# Editing a nanobody against a carrier domain-containing protein

Our target is a carrier domain-containing protein.

Target sequence: MTALDMIREDLRTLLHDKGAQTGEINADTPLLNGPYDIDSLDLATLVVTLEEKTGLTPFANGFVLFHTAGELAALFGG

Starting nanobody sequence: DVQLQESGGGLVQAGGSLRLSCAASGSIDRLFIVGWWRQAPGKEREFVARIDWFRNTDLADSVKGRFTISIDSAENTLALQMNRLKPEDTAVYYCFAWRGRDYWGQGTQVTVSS

In silico complex, binder last:
């Protein structure tokens, strides 16, 4: 399972659980201020989940800028 | 683990100002959410202000326009500037942080006399 696949799965679950619209999520899908109701707290929760699943901590030394699902996936090894 | 220590509380007259500070044991920039909560006697702890890791700020409606939250990365501190204080702002103020789990300071008392 790729990092992008994990991001898709976790985001769809998050959106479903908050009663928000879900749909296609691909590498170029913007996360914050994009087509889905995702806020910065949702992204923080997602990142914690990804750190737990992968054992990787790309934000250990502070914030690293990302905009799309693909960019986030790249921080977790693609 | 992150340890948080508040300072700057005290007694102030209504209309006055206070600045609270919170020191973190590790780099505050690594935390995903930092903020302030408060608890008045006999009430539940309530949200005051937060900054997330994208540097978006959010404040409770009751303090908007009066309180300002900020991070000083050089000093590794979180601050709450409280202006135009009212007696209803009287509470213990807690520094809060989150990175997958909650971290709380011990609290600092703010008392606003009428």
């Amino acid at each position: 399972m790729t990092a992008l696949d994990m991001i898709r799965e976790d985001l769809r679950t998050l959106l479903h659980d908050k009663g928000a619209q879900t749909g296609e999520i691909n590498a170029d899908t913007p996360l914050l201020n994009g087509p889905y109701d995702i806020d910065s707290l949702d992204l923080a929760t997602l990142v914690v989940t990804l750190e737990e699943k992968t054992g990787l901590t790309p934000f250990a030394n502070g914030f690293v800028l990302f905009h799309t699902a693909g960019e986030l996936a790249a921080l977790f090894g693609g | 683990d992150v340890q948080l220590q508040e300072s700057g509380g005290g007694l102030v007259q209504a209309g006055g100002s206070l600045r609270l500070s919170c020191a973190a044991s590790g780099s505050i920039d690594r935390l995903f959410i930092v903020g302030w909560w408060r608890q008045a006697p006999g009430k539940e702890r309530e949200f005051v202000a937060r900054i997330d890791w994208f540097r978006n700020t959010d404040l409770a409606d009751s303090v908007k326009g009066r309180f300002t939250i900020s991070i000083d990365s050089a000093e590794n501190t979180l601050a709450l500037q409280m202006n135009r204080l009212k007696p209803e702002d009287t509470a213990v103020y807690y520094c809060f942080a989150w990175r997958g789990r909650d971290y709380w300071g011990q609290g600092t008392q703010v008392t606003v006399s009428s």

Every structure and binding outcome here is a computational prediction, and none has been measured.

## CDR3 and the target's helical face

Let's begin with W98F in the binder's CDR3, numbering sequentially along each chain. This edit is expected to weaken binding. In the starting design, our first reference, W98 lies against the target's helical residues A44 and V48. With phenylalanine, the complex cannot be modelled reliably, so we have no new contacts to inspect. Perhaps the smaller ring covers too little of that nonpolar surface.

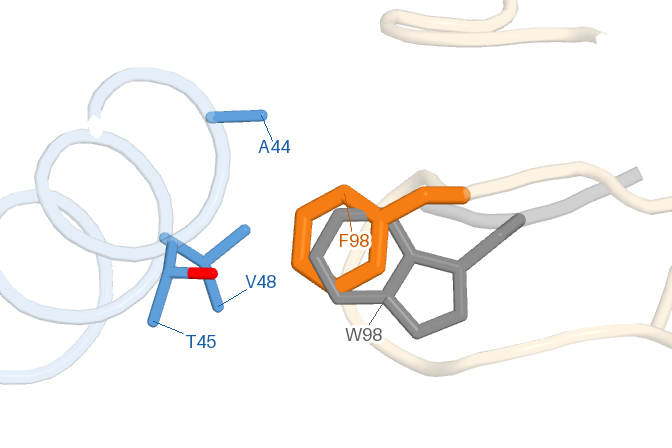
W98F beside target residues A44, T45 and V48, with the old side chain in gray, the new one in orange and the target's residues in blue. Throughout, dashed lines are the polar contacts of just the one model drawn; a bond that most other predictions lack is treated as absent in the text.

Next door we have R99V. Basically, this edit pushes predicted binding downward. The binder's R99 forms a salt bridge with the target's E51, and the valine variant has no trustworthy placement. Valine is short and uncharged, so losing that charge pair is the natural suspect. We keep arginine.

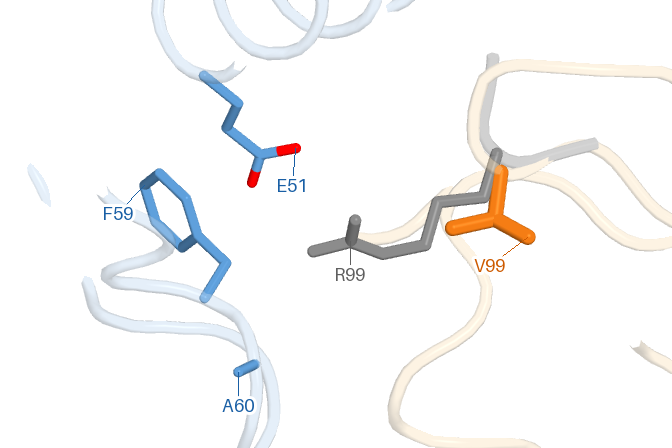
R99V laid onto the earlier design's pose, with target residues E51, F59 and A60.

Now take D52N, in CDR2. As a result of this edit, some computed affinity toward the target is lost. The binder's D52 makes a hydrogen bond to the target's S40, while the variant's binding geometry is uncertain. Asparagine has nearly the same shape and can also form hydrogen bonds, which suggests that aspartate's negative charge matters. D52 stays.

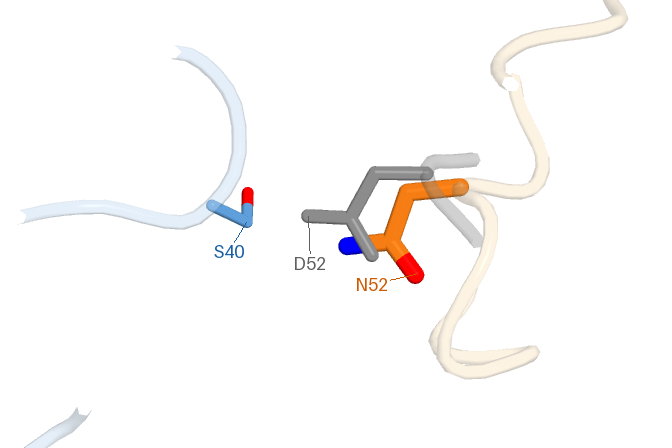
D52N with target residue S40.

Back in CDR3, we come to R99M. Relative to the reference, this edit is predicted to make the nanobody a poorer binder of the target. Methionine is long and flexible, somewhat like arginine, but it cannot form the salt bridge to the target's E51, and no dependable complex emerges. Taking this together with valine, I infer that the position needs its positive charge.

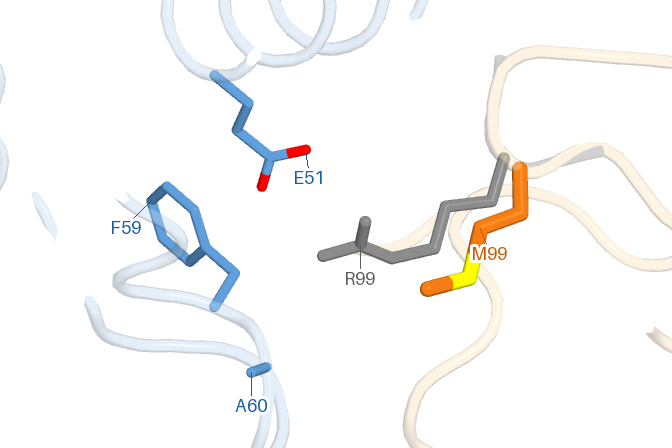
R99M superimposed on the earlier design's pose, with target residues E51, F59 and A60.

## CDR2, CDR1 and the target's loops

Still working from the starting design, consider W53Y in CDR2. The complex between the target and this variant is modelled as less tightly bound than the reference. The binder's W53 nestles among the target's L43, A44, V47, F59, F63 and F66, and hydrogen bonds to the backbone of its S40. The tyrosine variant cannot be placed with confidence. One possibility is that its hydroxyl is costly to bury in such greasy surroundings.

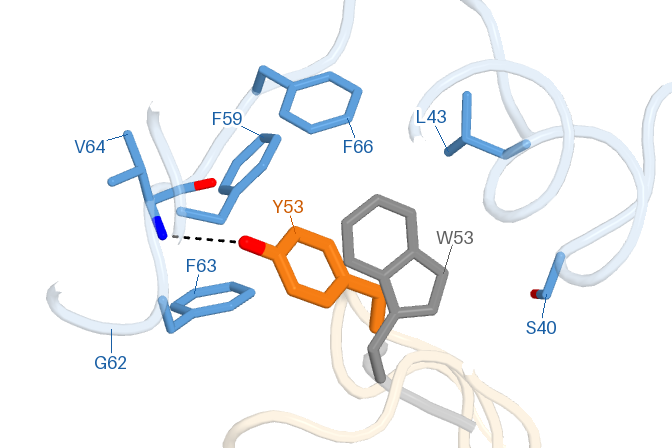
W53Y among target residues including S40, L43, F59, F63 and F66.

One position along, F54Y is expected to improve binding. The binder's F54 touches the target's L32, S40, L43, F63 and F66. Tyrosine keeps those contacts except the one with F66, and shows no new hydrogen bond. It preserves an aromatic ring against a largely hydrophobic patch, but the contacts don't explain why it does better. This variant becomes the reference.

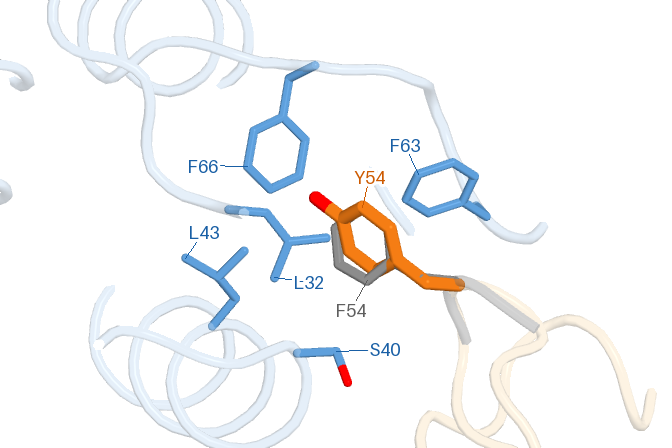
F54Y with target residues L32, S40, L43, F63 and F66.

Over in CDR1, we have R30W. Basically, this edit pushes predicted binding sharply upward. The binder's R30 began with a hydrogen bond to the backbone of the target's A60, but in the current reference it only grazes A60 and G62. Tryptophan rests against A60. A broad, rigid ring plausibly suits that small nonpolar residue better than a flexible, charged chain does. We carry W30 forward alongside Y54.

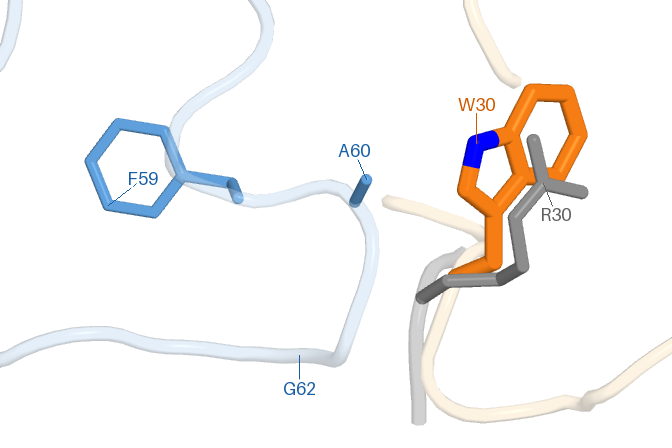
R30W beside target residues F59, A60 and G62.

We return to CDR2 for W53F. As a result of this edit, predicted affinity toward the target is gained. Phenylalanine meets the same hydrophobic target residues as tryptophan did, and there is still a backbone hydrogen bond with the target's S40.

Notice what happens around it. The binder's Y54 gains contact with the target's L65 and a hydrogen bond to the backbone of F66. Meanwhile, the binder's I33 and D52 let go of the target's L41, and D52 now touches S40 without hydrogen bonding. My reading is that a smaller ring, free of tyrosine's hydroxyl, suits the pocket and lets its neighbour settle in. F53 joins W30 and Y54 in the reference.

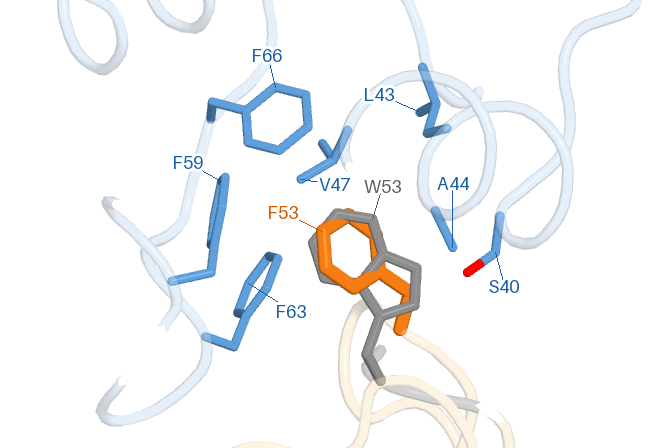
W53F among target residues S40, L43, A44, V47, F59, F63 and F66.

## The CDR3 edge near the target's V48

What about G100E, in CDR3? Relative to the reference, this edit makes the nanobody a poorer binder in the prediction. The binder's G100 only brushes the target's V48, and glutamate does no more. We have added bulk and charge without finding a partner for either, and may have disturbed a loop shape that glycine allows.

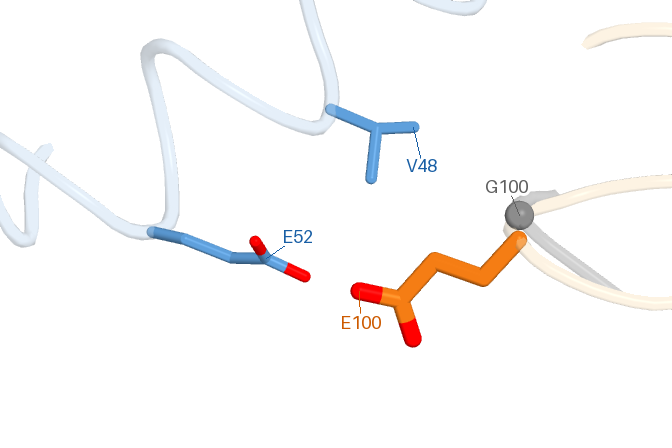
G100E with target residues V48 and E52.

At the same position, take G100Y. The complex with this variant is predicted to hold together far less tightly than the reference. Where glycine sat lightly beside the target's V48, tyrosine leaves us without a credible arrangement. Limited room or a need for glycine's backbone freedom would fit both edits, and we can't tell which applies. We keep G100.

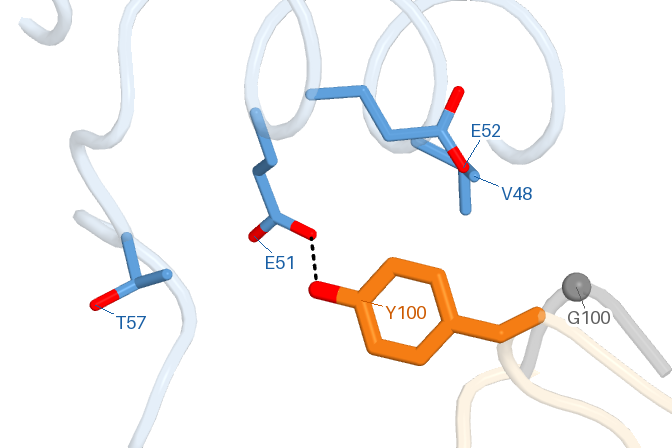
G100Y with target residues V48, E51, E52 and T57.

## CDR2 around the target's S40 and F63

Our next edit, Y54M, is expected to weaken binding. In the reference, the binder's Y54 lies against the target's L32, L43, F63, L65 and F66, with that hydrogen bond to the F66 backbone. Methionine reaches L32, S40, L43 and F63 but gives up L65 and F66, and the binder's F53 loses F66 as well.

Elsewhere, the binder's I33 regains the target's L41, and its D52 and N56 hydrogen bond to the target's S40. Apparently those gains do not make up for the looser hold on the loop around F66.

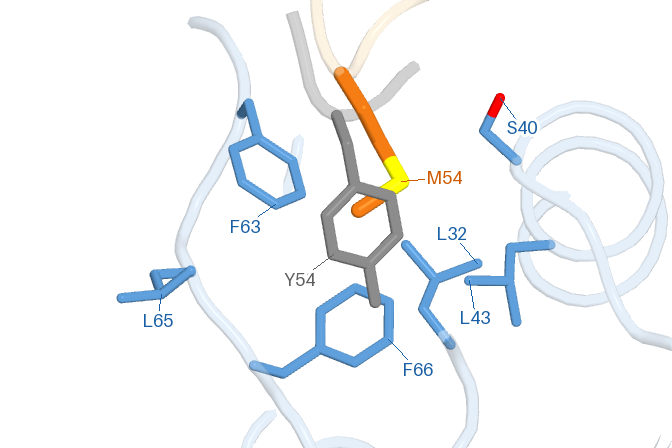
Y54M with target residues L32, S40, L43, F63, L65 and F66.

From the same reference comes D52S. Basically, this edit pushes computed binding steeply downward. Aspartate simply touches the target's S40, whereas serine hydrogen bonds to it. The binder's I33 also picks up the target's L41, while its W98 loses a contact that the reference makes with the target's T45. Those exchanges hardly account for so large a drop. As with asparagine, I suspect the missing charge.

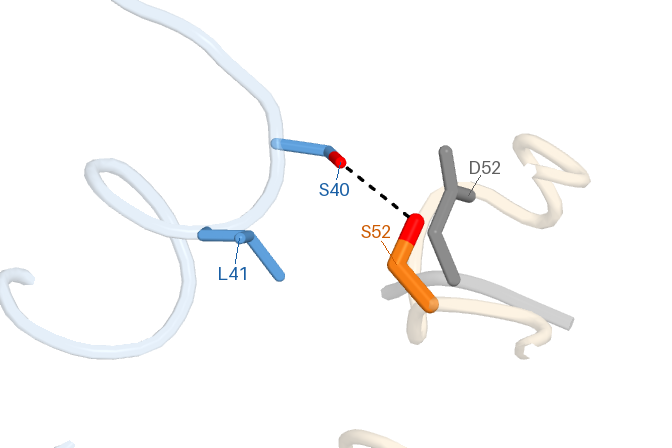
D52S beside target residues S40 and L41.

Now consider Y54R. As a result of this edit, a great deal of predicted affinity is lost. Of tyrosine's partners on the target, arginine retains only L32 and F63, and the hydrogen bond to F66 disappears. The binder's F53 again loses the target's F66, although I33 recovers its contact with L41 and D52 its hydrogen bond to S40. Putting a charge on this hydrophobic patch probably adds to the cost of removing the ring. Y54 stays.

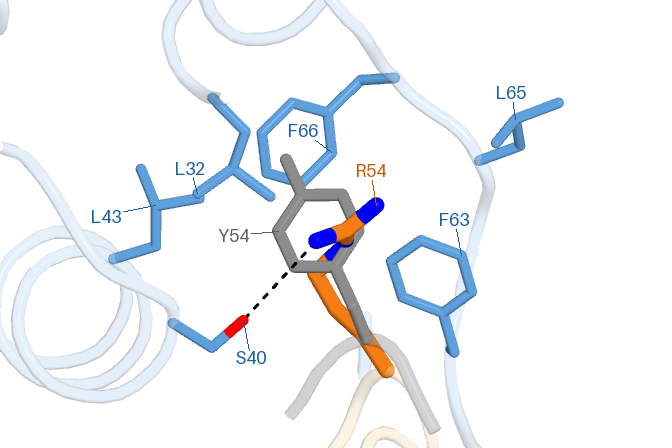
Y54R with target residues L32, S40, L43, F63, L65 and F66.

With D52E, we keep the charge and lengthen the side chain. Relative to the reference, this edit is predicted to make the nanobody a much poorer binder. Glutamate touches the target's L41 as well as S40, and the binder's Y54 and N56 gain hydrogen bonds with S40, the former through backbone. The binder's W98 again loses the target's T45.

So added contacts need not mean a better design. Taking asparagine, serine and glutamate together, the position seems to need both a negative charge and a short reach. We keep aspartate.

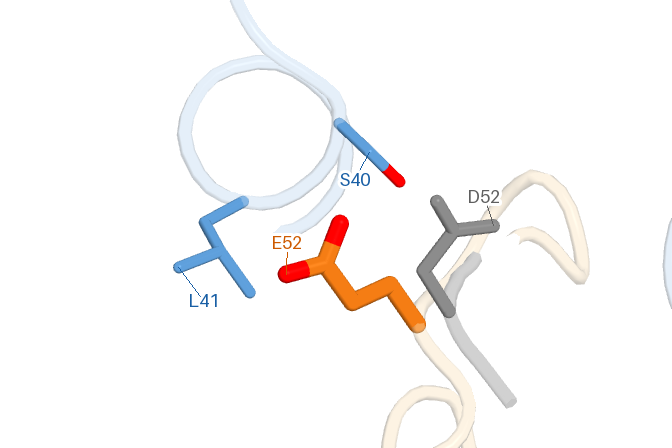
D52E beside target residues S40 and L41.

Further along CDR2 is R55F. The complex between the target and this variant is computed to be much less tightly bound than the reference. The binder's R55 only skims the target's F63, and phenylalanine makes fuller contact with it. The binder's I33 and R50 also gain the target's L41, and D52 recovers its hydrogen bond to S40 in place of simple contact.

But the binder's Y54 loses the target's L65, and W98 loses T45. The local gain may come at the price of shifting the wider interface, though the size of the penalty is hard to explain. R55 stays.

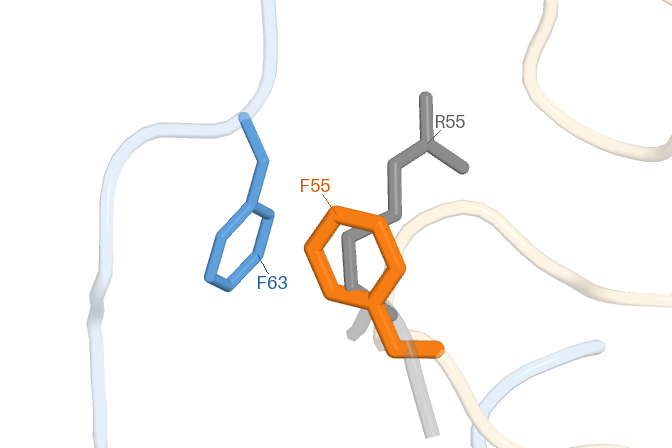
R55F with target residue F63.

## CDR3 over the target's A44, T45 and V48

Back in CDR3, W98A is expected to weaken binding severely. In the reference, the binder's W98 spreads across the target's A44, T45 and V48. Alanine offers just a methyl group, and the variant has no convincing bound structure. As with phenylalanine earlier, the likely problem is lost coverage of the helix.

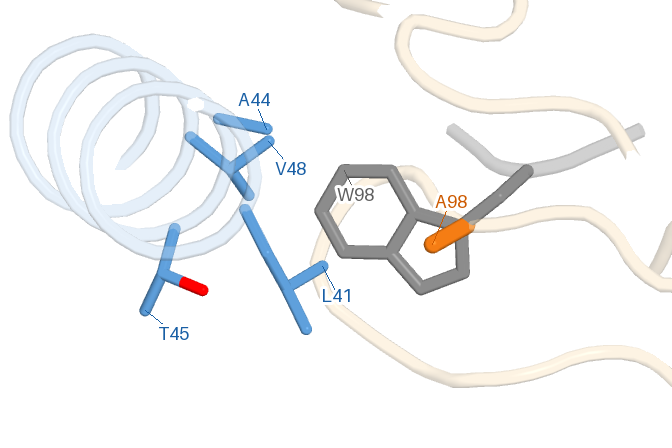
W98A with target residues L41, A44, T45 and V48.

Then there is W98R. Basically, this edit pushes modelled binding a long way downward. Tryptophan's contacts with the target's A44, T45 and V48 give way to a complex too uncertain to interpret. Arginine is large, but also flexible and charged. All the replacements here point toward a need for tryptophan's broad, mostly nonpolar face, and W98 stays.

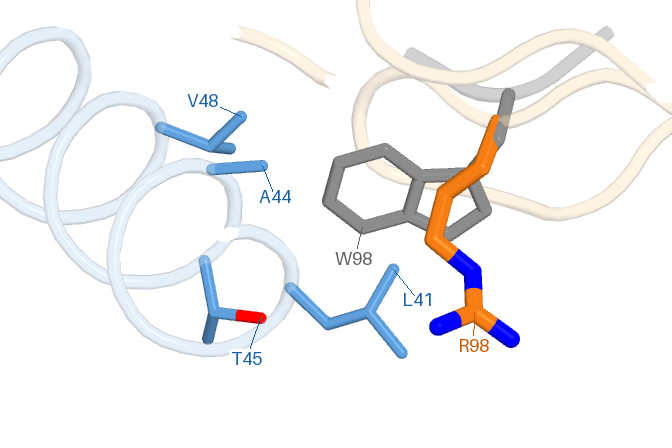
W98R with target residues L41, A44, T45 and V48.

## The interface as a whole

The best design overall carries R30W, W53F and F54Y. It is predicted to bind far better than the starting nanobody, and its interface is modelled with confidence.

Final sequence: DVQLQESGGGLVQAGGSLRLSCAASGSIDWLFIVGWWRQAPGKEREFVARIDFYRNTDLADSVKGRFTISIDSAENTLALQMNRLKPEDTAVYYCFAWRGRDYWGQGTQVTVSS

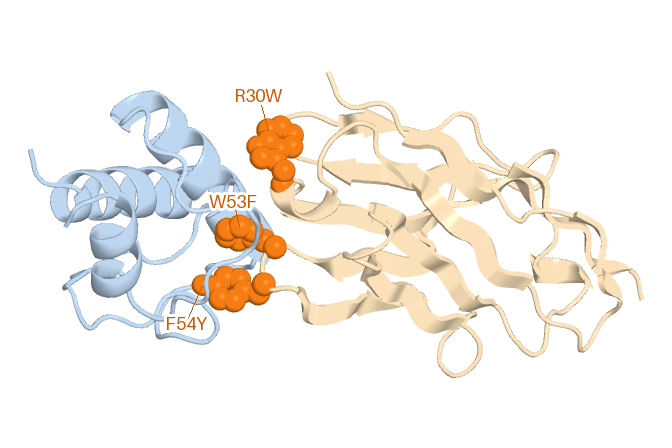
The whole final complex, with the target in pale blue, the binder in pale orange and the side chains changed by R30W, W53F and F54Y as orange spheres.

So what does this target want from a binder? The predictions favor aromatic side chains, each matched to its own patch. At binder position 53, they prefer phenylalanine in the hydrophobic pocket between the target's helix and loops. At 54, they prefer tyrosine, which in the final design reaches the target's L65 and hydrogen bonds to the F66 backbone. Tryptophan is favored at 30, against the target's A60, and at 98, across the helix. The binder's F32 also rests on the target's A44, V47, V48 and F59, though no variant tests it.

Around those rings, the predictions favor a short, acidic D52 beside the target's S40, a positive R99 paired with the target's E51, and keeping the binder's R55 and G100 even though they make little contact.

They argue against tyrosine at binder position 53, removing the ring at 54, replacing tryptophan at 98, neutralizing 52 or 99, lengthening 52, and adding bulk at 100. And they give us reason to judge any new contact or hydrogen bond by what happens to the rest of the interface.